The binder covered a mostly helical patch on its target, a DUF86 domain-containing protein from Pseudomonadota. Two helical stretches offered leucine, isoleucine and valine side chains, bordered by polar and charged residues, and the loop between them carried a histidine and a tyrosine.

The target sequence was: MSTDRAPAHLADMLGFSEELQSLVVGLSPTEFQSQRVLCLAVEKLFINLGEAAARMGDSNVQFPQIPWRQIIGLRNILAHGYEQVAHEILYQTIVQELPALSESLRVALQVRVHGSTVSGSL

The starting design, a minibinder of 81 residues, was: MTKEEMVEEFARRLPLPGEELEEFGENAARALEEAEARKPPGAPLTPGQVLLKMFMVLIASPNPSDRKIEVFFEFAREVLQ

Predicted structure:
């Protein structure tokens, strides 16, 4: 019998999203960009977020409100190692998009756990 | 630079067929309208916010080419300097 991995991947995504948001609390874009170690940590966390998103595979069709392609696309760009990533884009992603993503992930996690639980209780 | 001028200028730099270019412009305009609707009145999108919405549209495609991504970051740095 296979175990449903989707709840674990959703929980990983939520954790990464929350951690990204916490790293920029109280910082302006300029303050963020001046902190090289922080910028690298943010890049890595976005890569981890995208890897968890990719692990959802076809399960992602259940949650069309989550921007799967954009999340995975950002991971691919960061993993590629472009010489001059504009870190303000990462800052703006965190402050403008991740709060809504976290909310969607919380809902998705609840939906998937209850559906998975009903199905597999036997 | 207005958000419309930013979309037009970036689109001019892309080596895309006309149909694909029109689709990008339409998707970008929609994303920017949605983003403005969420802002308080009198608080226009900043250049960084405009660039973010354009970027999200660009990377939503299945396989954005390396050249499009490089062109976007070159443009973004010009706008943000």
């Amino acid at each position: 019998m296979s175990t449903d991995r989707a709840p674990a991947h959703l929980a990983d995504m939520l954790g990464f999203s929350e951690e990204l948001q916490s790293l920029v609390v109280g910082l302006s874009p300029t303050e963020f960009q001046s902190q090289r170690v922080l910028c690298l940590a943010v890049e890595k966390l976005f890569i981890n977020l995208g890897e968890a998103a990719a692990r959802m595979g076809d399960s992602n069709v259940q949650f069309p409100q989550i921007p799967w392609r954009q999340i995975i696309g950002l991971r691919n760009i960061l993993a590629h190692g472009y010489e001059q990533v504009a870190h303000e884009i990462l800052y703006q992603t965190i402050v403008q998009e991740l709060p809504a993503l976290s909310e969607s992930l919380r809902v998705a996690l609840q939906v998937r756990v209850h559906g998975s639980t009903v199905s597999g209780s036997l | 630079m207005t958000k419309e001028e930013m979309v037009e200028e970036f689109a001019r730099r892309l080596p895309l067929p006309g149909e694909e270019l029109e689709e990008f412009g339409e998707n970008a305009a929609r994303a920017l309208e949605e983003a403005e609707a969420r802002k308080p009145p009198g608080a226009p999108l900043t250049p960084g916010q405009v660039l973010l919405k354009m970027f999200m549209v660009l990377i939503a495609s299945p396989n954005p080419s390396d050249r499009k991504i490089e062109v976007f970051f070159e443009f973004a740095r010009e706008v943000l300097q």

The binder met this surface mainly with its third and fourth helices. Its F55, I59, F72 and F73 lay over the target's hydrophobic residues, among them L74, I77 and I89, while its K53 formed a salt bridge with the target's E97. All structures and binding effects described here came from computation, not measurement.

Round 1 tested D66S, and the mutant's predicted association with the target was on par with that of the starting design. The aspartate, in the binder's fourth helix, had made a hydrogen bond to the target's Y82. Serine kept that bond and also rested against the tyrosine, which suggested that a small hydroxyl could stand in for the negative charge. Like every tie, this one left the best design so far unchanged.

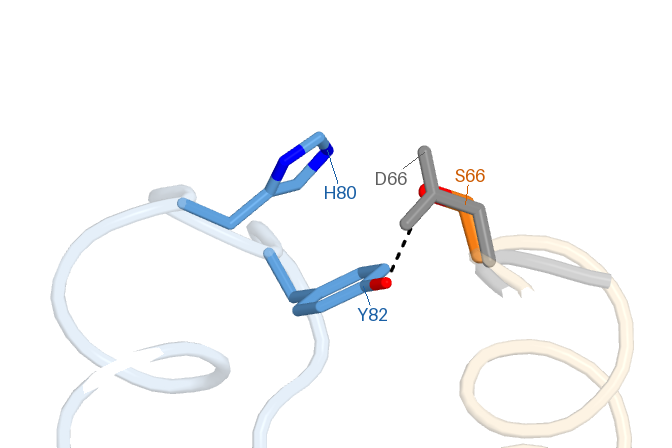
D66S is shown near the target's H80 and Y82, with the old side chain in gray, the new one in orange and target residues in blue. Dashes in these pictures mark polar contacts in a single prediction; the description keeps to bonds found in a majority of the models.

With E70Y in round 2, recognition of the target was predicted to continue much as before. Glutamate and tyrosine at this fourth-helix position both leaned on the target's Y82, but the hydrogen bond from the binder's D66 to Y82 disappeared. Bringing a second aromatic ring to the target's loop gave no evident net benefit.

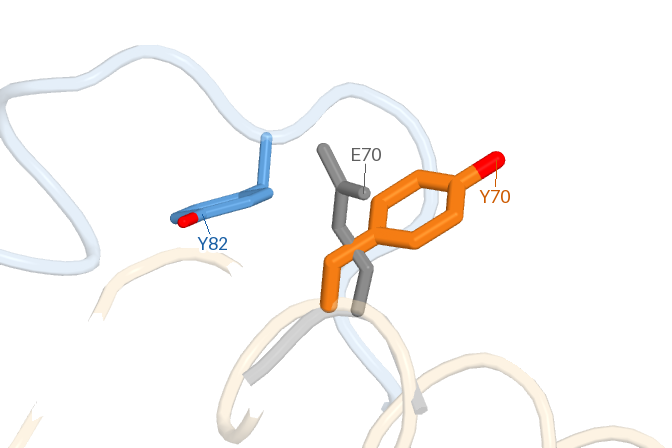
E70Y is shown beside the target's Y82.

What L51W produced in round 3 was far weaker predicted binding. The leucine, in the third helix, had only grazed the target's I89, yet with tryptophan the binder could not be placed reliably on the target. The bulky ring may have crowded the interface or disturbed the binder's own packing, so little contact did not imply room to spare.

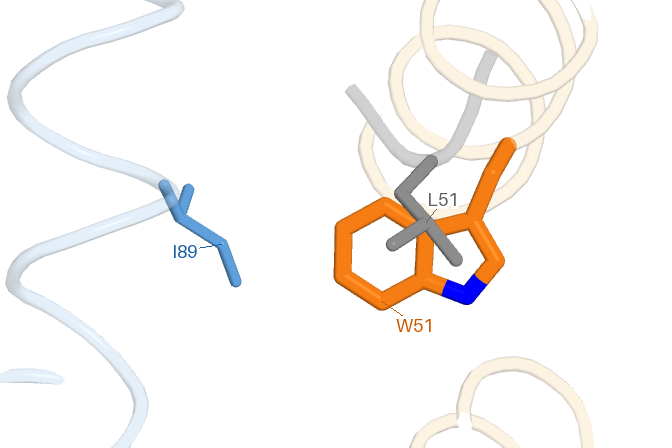
L51W is shown with the target's I89.

For the binder carrying R38Q in round 4, the computed association was level with that of the best design so far. The arginine, in the second helix, had just reached the target's E97, and glutamine made no lasting contact. Although arginine and glutamate carry opposite charges, this marginal pairing apparently contributed little.

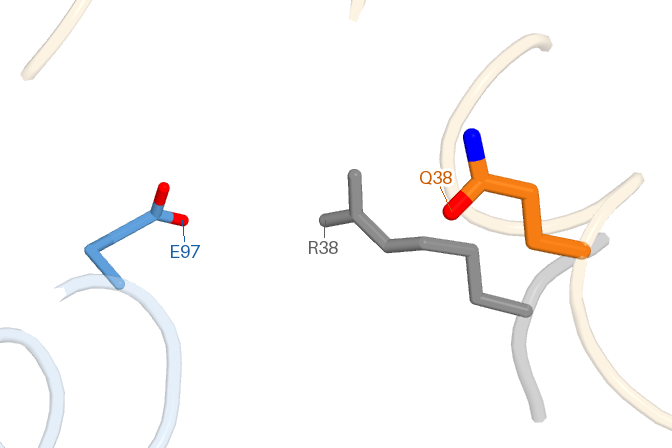
R38Q is shown with the target's E97.

When round 5 introduced L80F, recognition was predicted to deteriorate. Leucine, near the end of the fourth helix, had rested on the target's E88, and phenylalanine reached I89 and Q92 as well. Elsewhere, the binder's I59 gained the target's G73 and its F73 traded I77 for Q84, while its E70 and R77 lost their packing against Y82 and Q84, respectively. The larger ring may have won its extra contacts at the expense of its neighbours' fit.

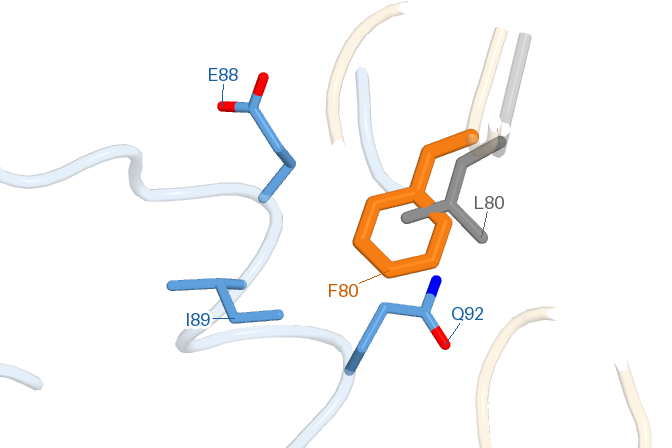
L80F is shown with the target's E88, I89 and Q92, with the old binder laid onto the new pose.

In round 6, L51Y produced much weaker binding in the model. Where leucine had lightly brushed the target's I89, tyrosine left no dependable bound arrangement. Its resemblance to the tryptophan result suggested that this position could not accommodate a large aromatic side chain.

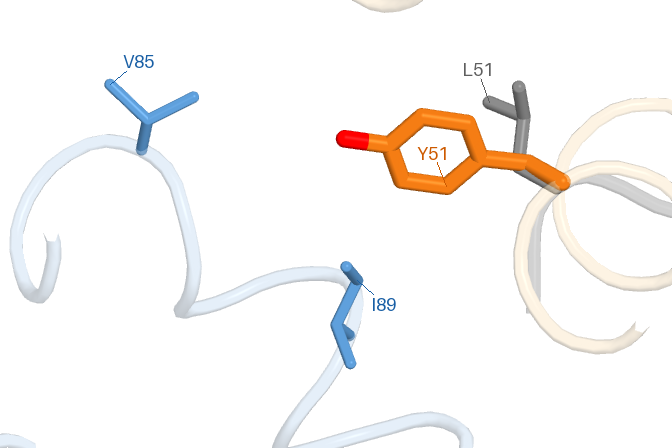
L51Y is shown with the target's V85 and I89.

Round 7 brought A60G, and the predicted association was favored over that of the best design so far. Alanine, in the third helix, had touched the target's Q70 and made a backbone hydrogen bond to R69. Glycine kept only the hydrogen bond, and the binder's M56 also stopped pressing against Q70. Lost contacts do not explain a gain, though removing the methyl group may have let the helix settle more comfortably. A60G was carried forward.

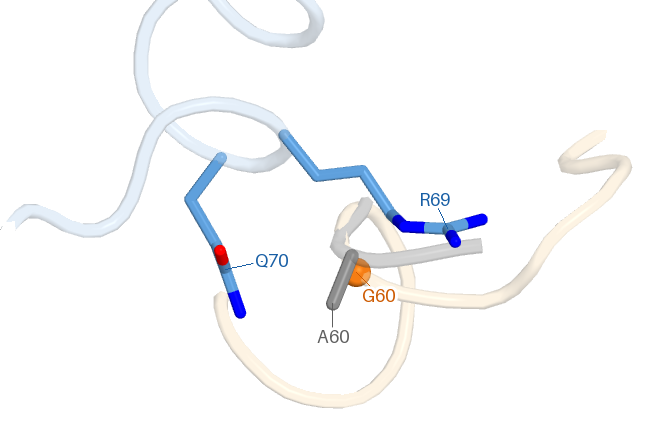
A60G is shown with the target's R69 and Q70.

Once I69L was made in round 8, modelled recognition declined. Isoleucine, in the fourth helix, had spanned the target's I77 and Y82, whereas leucine reached only I77. The binder's F73 also lost I77, although its M56 regained Q70. The two side chains have the same size but branch differently, so shape seemed to matter in this arrangement of the interface.

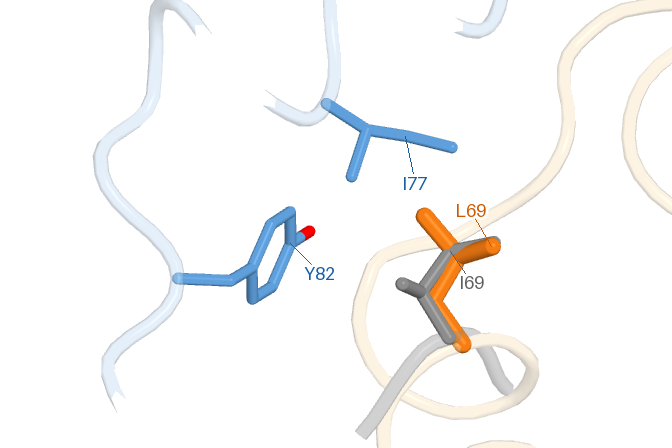
I69L is shown with the target's I77 and Y82.

What F55Y yielded in round 9 was tighter predicted binding. Phenylalanine, in the third helix, had lain against the target's L74, I77 and I89, and tyrosine retained L74 and I77. Around it, the binder's L52 picked up I89, its F73 reached Y82 and its A76 met V85. The binder's D66 and E70 lost their contacts with Y82, and its I69 left I77. The new hydroxyl showed no hydrogen bond at this stage, so the benefit may have come from this wider repacking. F55Y was kept alongside A60G.

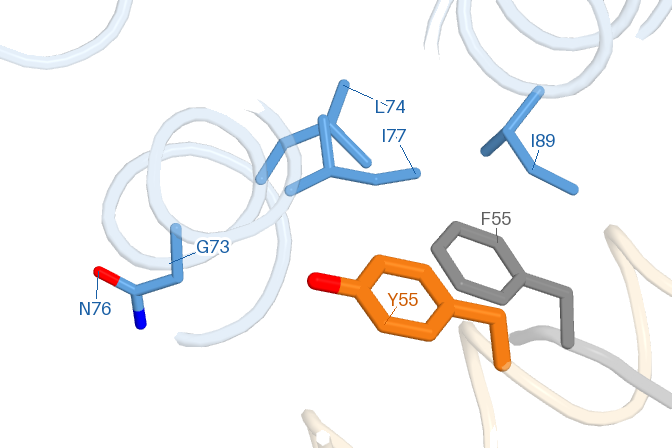
F55Y is shown among the target's G73, L74, N76, I77 and I89.

For the R77M binder of round 10, the expected association matched that of the best design so far. The binder's R77, in the fourth helix, by then lay against the target's Y82, and methionine kept this contact while adding V85. The tie suggested that a long side chain could serve here with or without a charge.

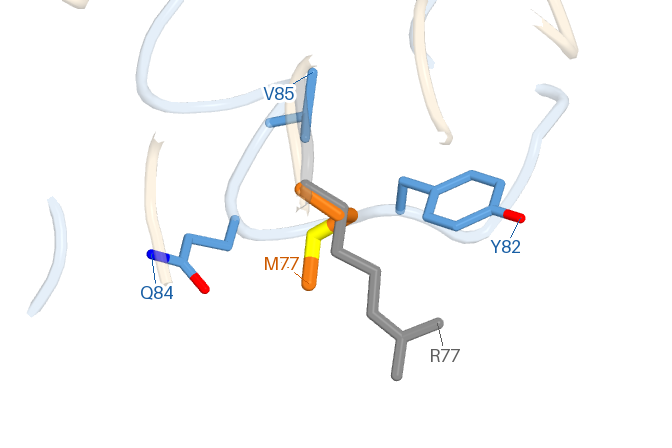
R77M is shown with the target's Y82, Q84 and V85.

With L52Q in round 11, recognition was predicted to improve. Leucine, in the third helix, had touched the target's I89, Q92, T93 and Q96, a largely polar group. Glutamine retained all but Q96 and added hydrogen bonds to T93 and E97, while the binder's M56 gained the target's L74. An amide probably suited this border of the hydrophobic patch because it could both fill the space and satisfy polar partners. L52Q joined the retained mutations.

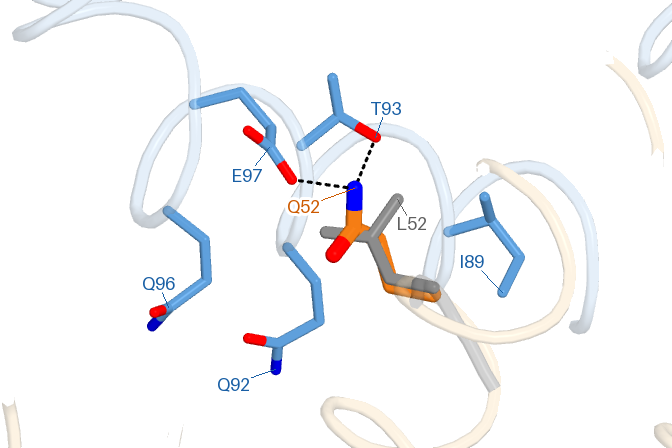
L52Q is shown with the target's I89, Q92, T93, Q96 and E97.

In round 12, V71A left computed binding essentially unaltered. Neither valine nor alanine at this fourth-helix position made persistent contact with the target. A hydrogen bond appeared between the binder's Q52 and the target's Q96, but brought no clear advantage.

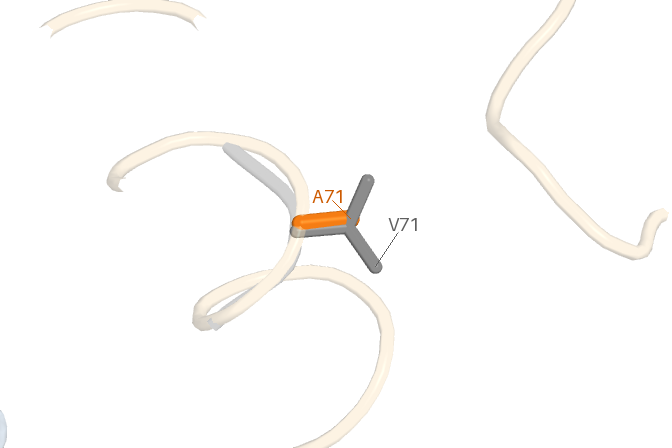
V71A is shown with no target residue close enough to be drawn.

Round 13 combined V57A/I69L, and the predicted association was comparable to that of the best design so far. Binder position 57, in the third helix, only skimmed the target's Q70 with either side chain. Position 69 now faced the target's H80, which both isoleucine and leucine touched, and the binder's Y55 gained a hydrogen bond to the backbone of G73. The changed surroundings might explain why the earlier penalty for I69L did not recur, although compensation by V57A could not be excluded.

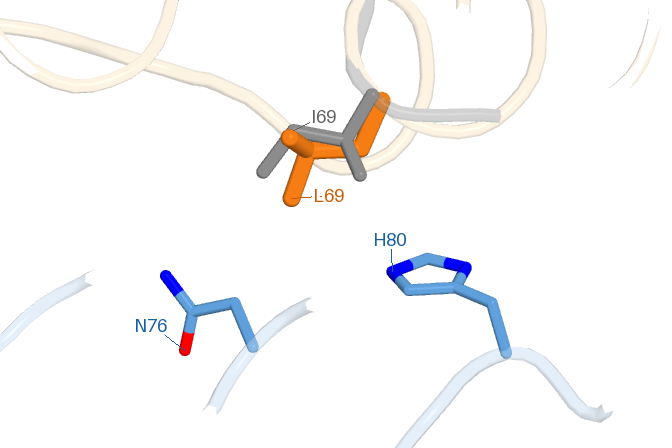
I69L is shown with the target's N76 and H80.

When G48A/Y55F was made in round 14, recognition was expected to stay about the same. In the third helix, glycine had made only glancing contact with the target's E88, I89 and Q92, whereas alanine sat against E88 and Q92. The binder's Y55 by then touched L74, I77 and I89 and hydrogen-bonded to the backbone of I77, and phenylalanine preserved only the packing. The binder's L51, I69 and F73 gained hydrophobic contacts, but its Q52 lost I89, and its M56 lost both L74 and the backbone hydrogen bond to Q70. Gains and losses may have cancelled, so the pair did not establish that the hydroxyl was dispensable.

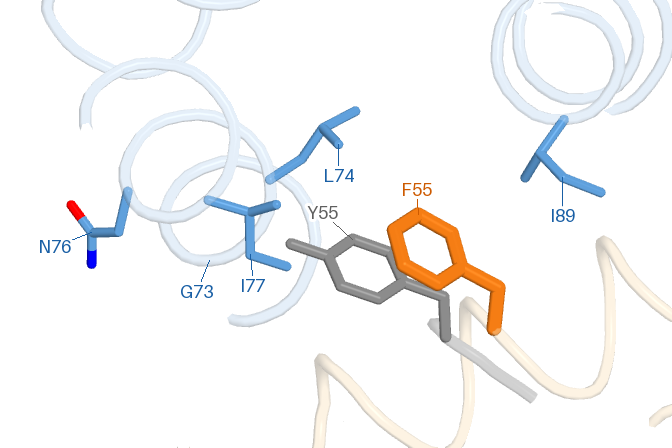
Y55F is shown among the target's G73, L74, N76, I77 and I89.

What M56N gave in round 15 was weaker modelled binding. Methionine, in the third helix, had lain along the target's Q70 and L74, with a backbone hydrogen bond to Q70. Asparagine scarcely reached Q70 and E97, and the binder's Q52 lost its hydrogen bond to T93. The short polar side chain probably lacked the reach and hydrophobic surface needed to cover L74.

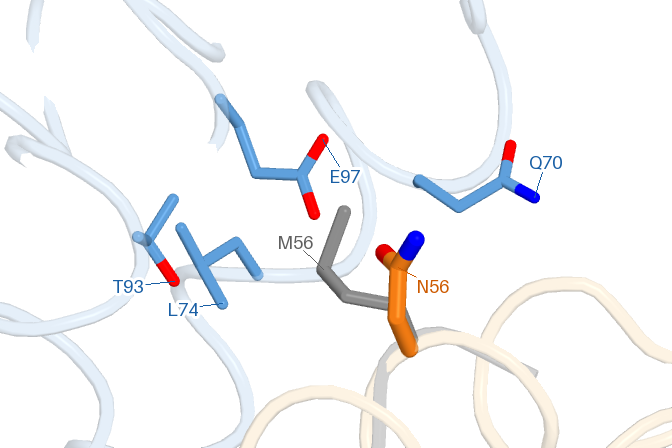
M56N is shown with the target's Q70, L74, T93 and E97.

For the binder carrying P64A/I69L in round 16, the computed association was favored over that of the best design so far. Position 64, in the loop before the fourth helix, had no stable target contact before or after, and position 69 stayed against the target's H80. The binder's E74 gained contact with Y82, while its Y55 lost the hydrogen bond to the backbone of I77. These contacts did not readily explain the gain. Replacing proline may have relaxed the loop, but neither mutation was tested alone in this design, so the credit belonged to the pair. Both were carried forward.

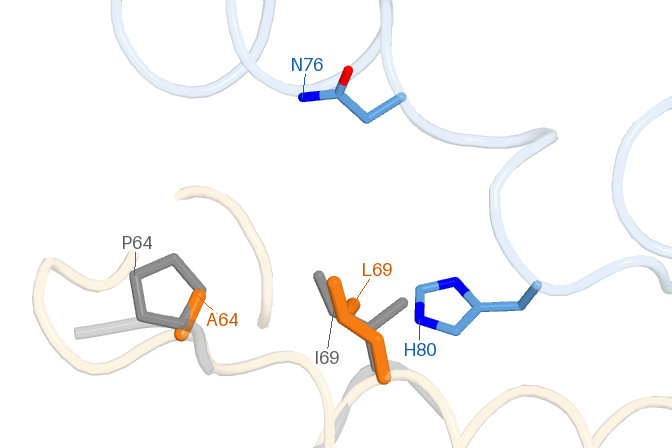
P64A/I69L is shown with the target's N76 and H80.

With Q49H/I59W in round 17, recognition was predicted to deteriorate sharply. Both positions lay in the third helix. Histidine kept glutamine's contact with the target's Q92 and added Q96. Isoleucine had fitted against the target's Q70, G73 and L74, whereas tryptophan lay on R69, Q70 and G73 and hydrogen-bonded to the backbone of R69. The binder shifted, and its Y55 gained hydrogen bonds to the target's backbone but left I77 and I89, while its Q52 lost the bond to T93. Tryptophan's bulk may have levered the helix out of place, although its effect could not be separated from that of Q49H.

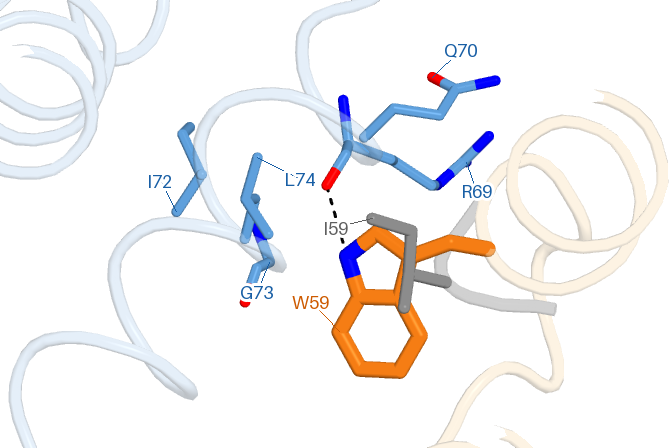
I59W is shown with the target's R69, Q70, I72, G73 and L74.

In round 18, Y55R produced far weaker predicted binding. Tyrosine had covered the target's L74, I77 and I89, and with arginine no trustworthy complex emerged. The likely cost was exchanging a flat ring for a flexible, charged side chain on a hydrophobic surface, where shedding water from a charge is expensive.

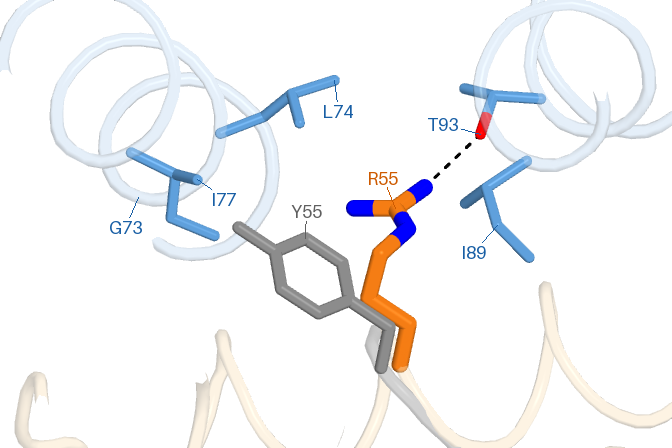
Y55R is shown with the target's G73, L74, I77, I89 and T93.

Round 19 tested E70L, and the modelled association was on par with that of the best design so far. Glutamate, in the fourth helix, had only brushed the target's H80, and leucine made fuller contact. The binder's E74 switched from packing against Y82 to hydrogen bonding with it. As with E70Y, the position seemed to tolerate quite different chemistry without rewarding it.

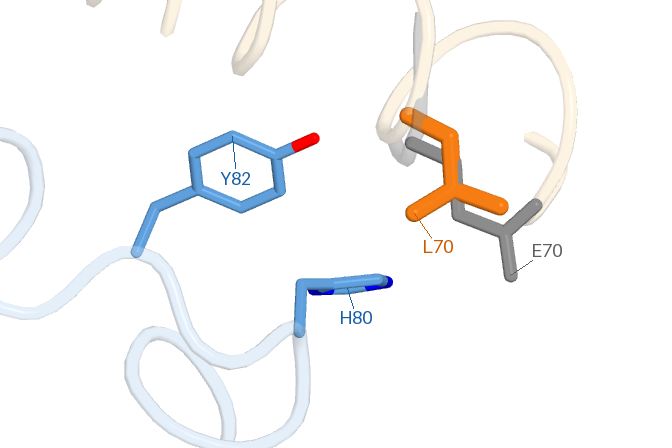
E70L is shown with the target's H80 and Y82.

The best design overall came from round 16 and carried L52Q/F55Y/A60G/P64A/I69L. It was predicted to bind far better than the starting design, and its interface was modelled with confidence.

Its sequence was: MTKEEMVEEFARRLPLPGEELEEFGENAARALEEAEARKPPGAPLTPGQVLQKMYMVLIGSPNASDRKLEVFFEFAREVLQ

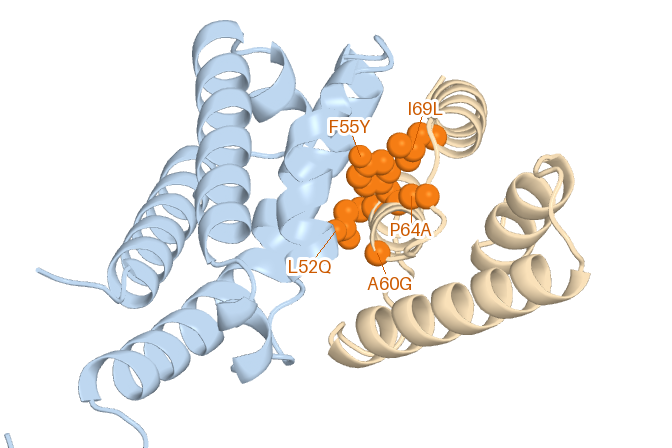
The whole final complex is shown with the target in pale blue, the binder in pale orange and the side chains that differ from the start as orange spheres.

The predictions favored a binder that covered the target's hydrophobic centre and offered polar partners at its rim. On the binder's third helix, that meant an aromatic ring at 55, preferably tyrosine, over the target's L74, I77 and I89, supported by methionine at 56 and isoleucine at 59 against Q70 and L74. Glycine was preferred to alanine at 60. At the rim, the binder's Q52 hydrogen-bonded to the target's T93 and E97, and its K53, which was never varied, kept the salt bridge to E97.

On the fourth helix, the untested F72 covered the target's I89, and F73, also untested, spanned I77, H80, Y82, V85 and A86. Leucine at binder position 69, against H80, was favored in company with alanine at 64, while positions 38, 66, 70, 71 and 77 were indifferent to the replacements tried. The predictions argued against large aromatics at 51, phenylalanine at 80, arginine at 55, a short polar residue at 56 and the Q49H/I59W pair. Across this surface, they favored a close match of shape and polarity over added bulk.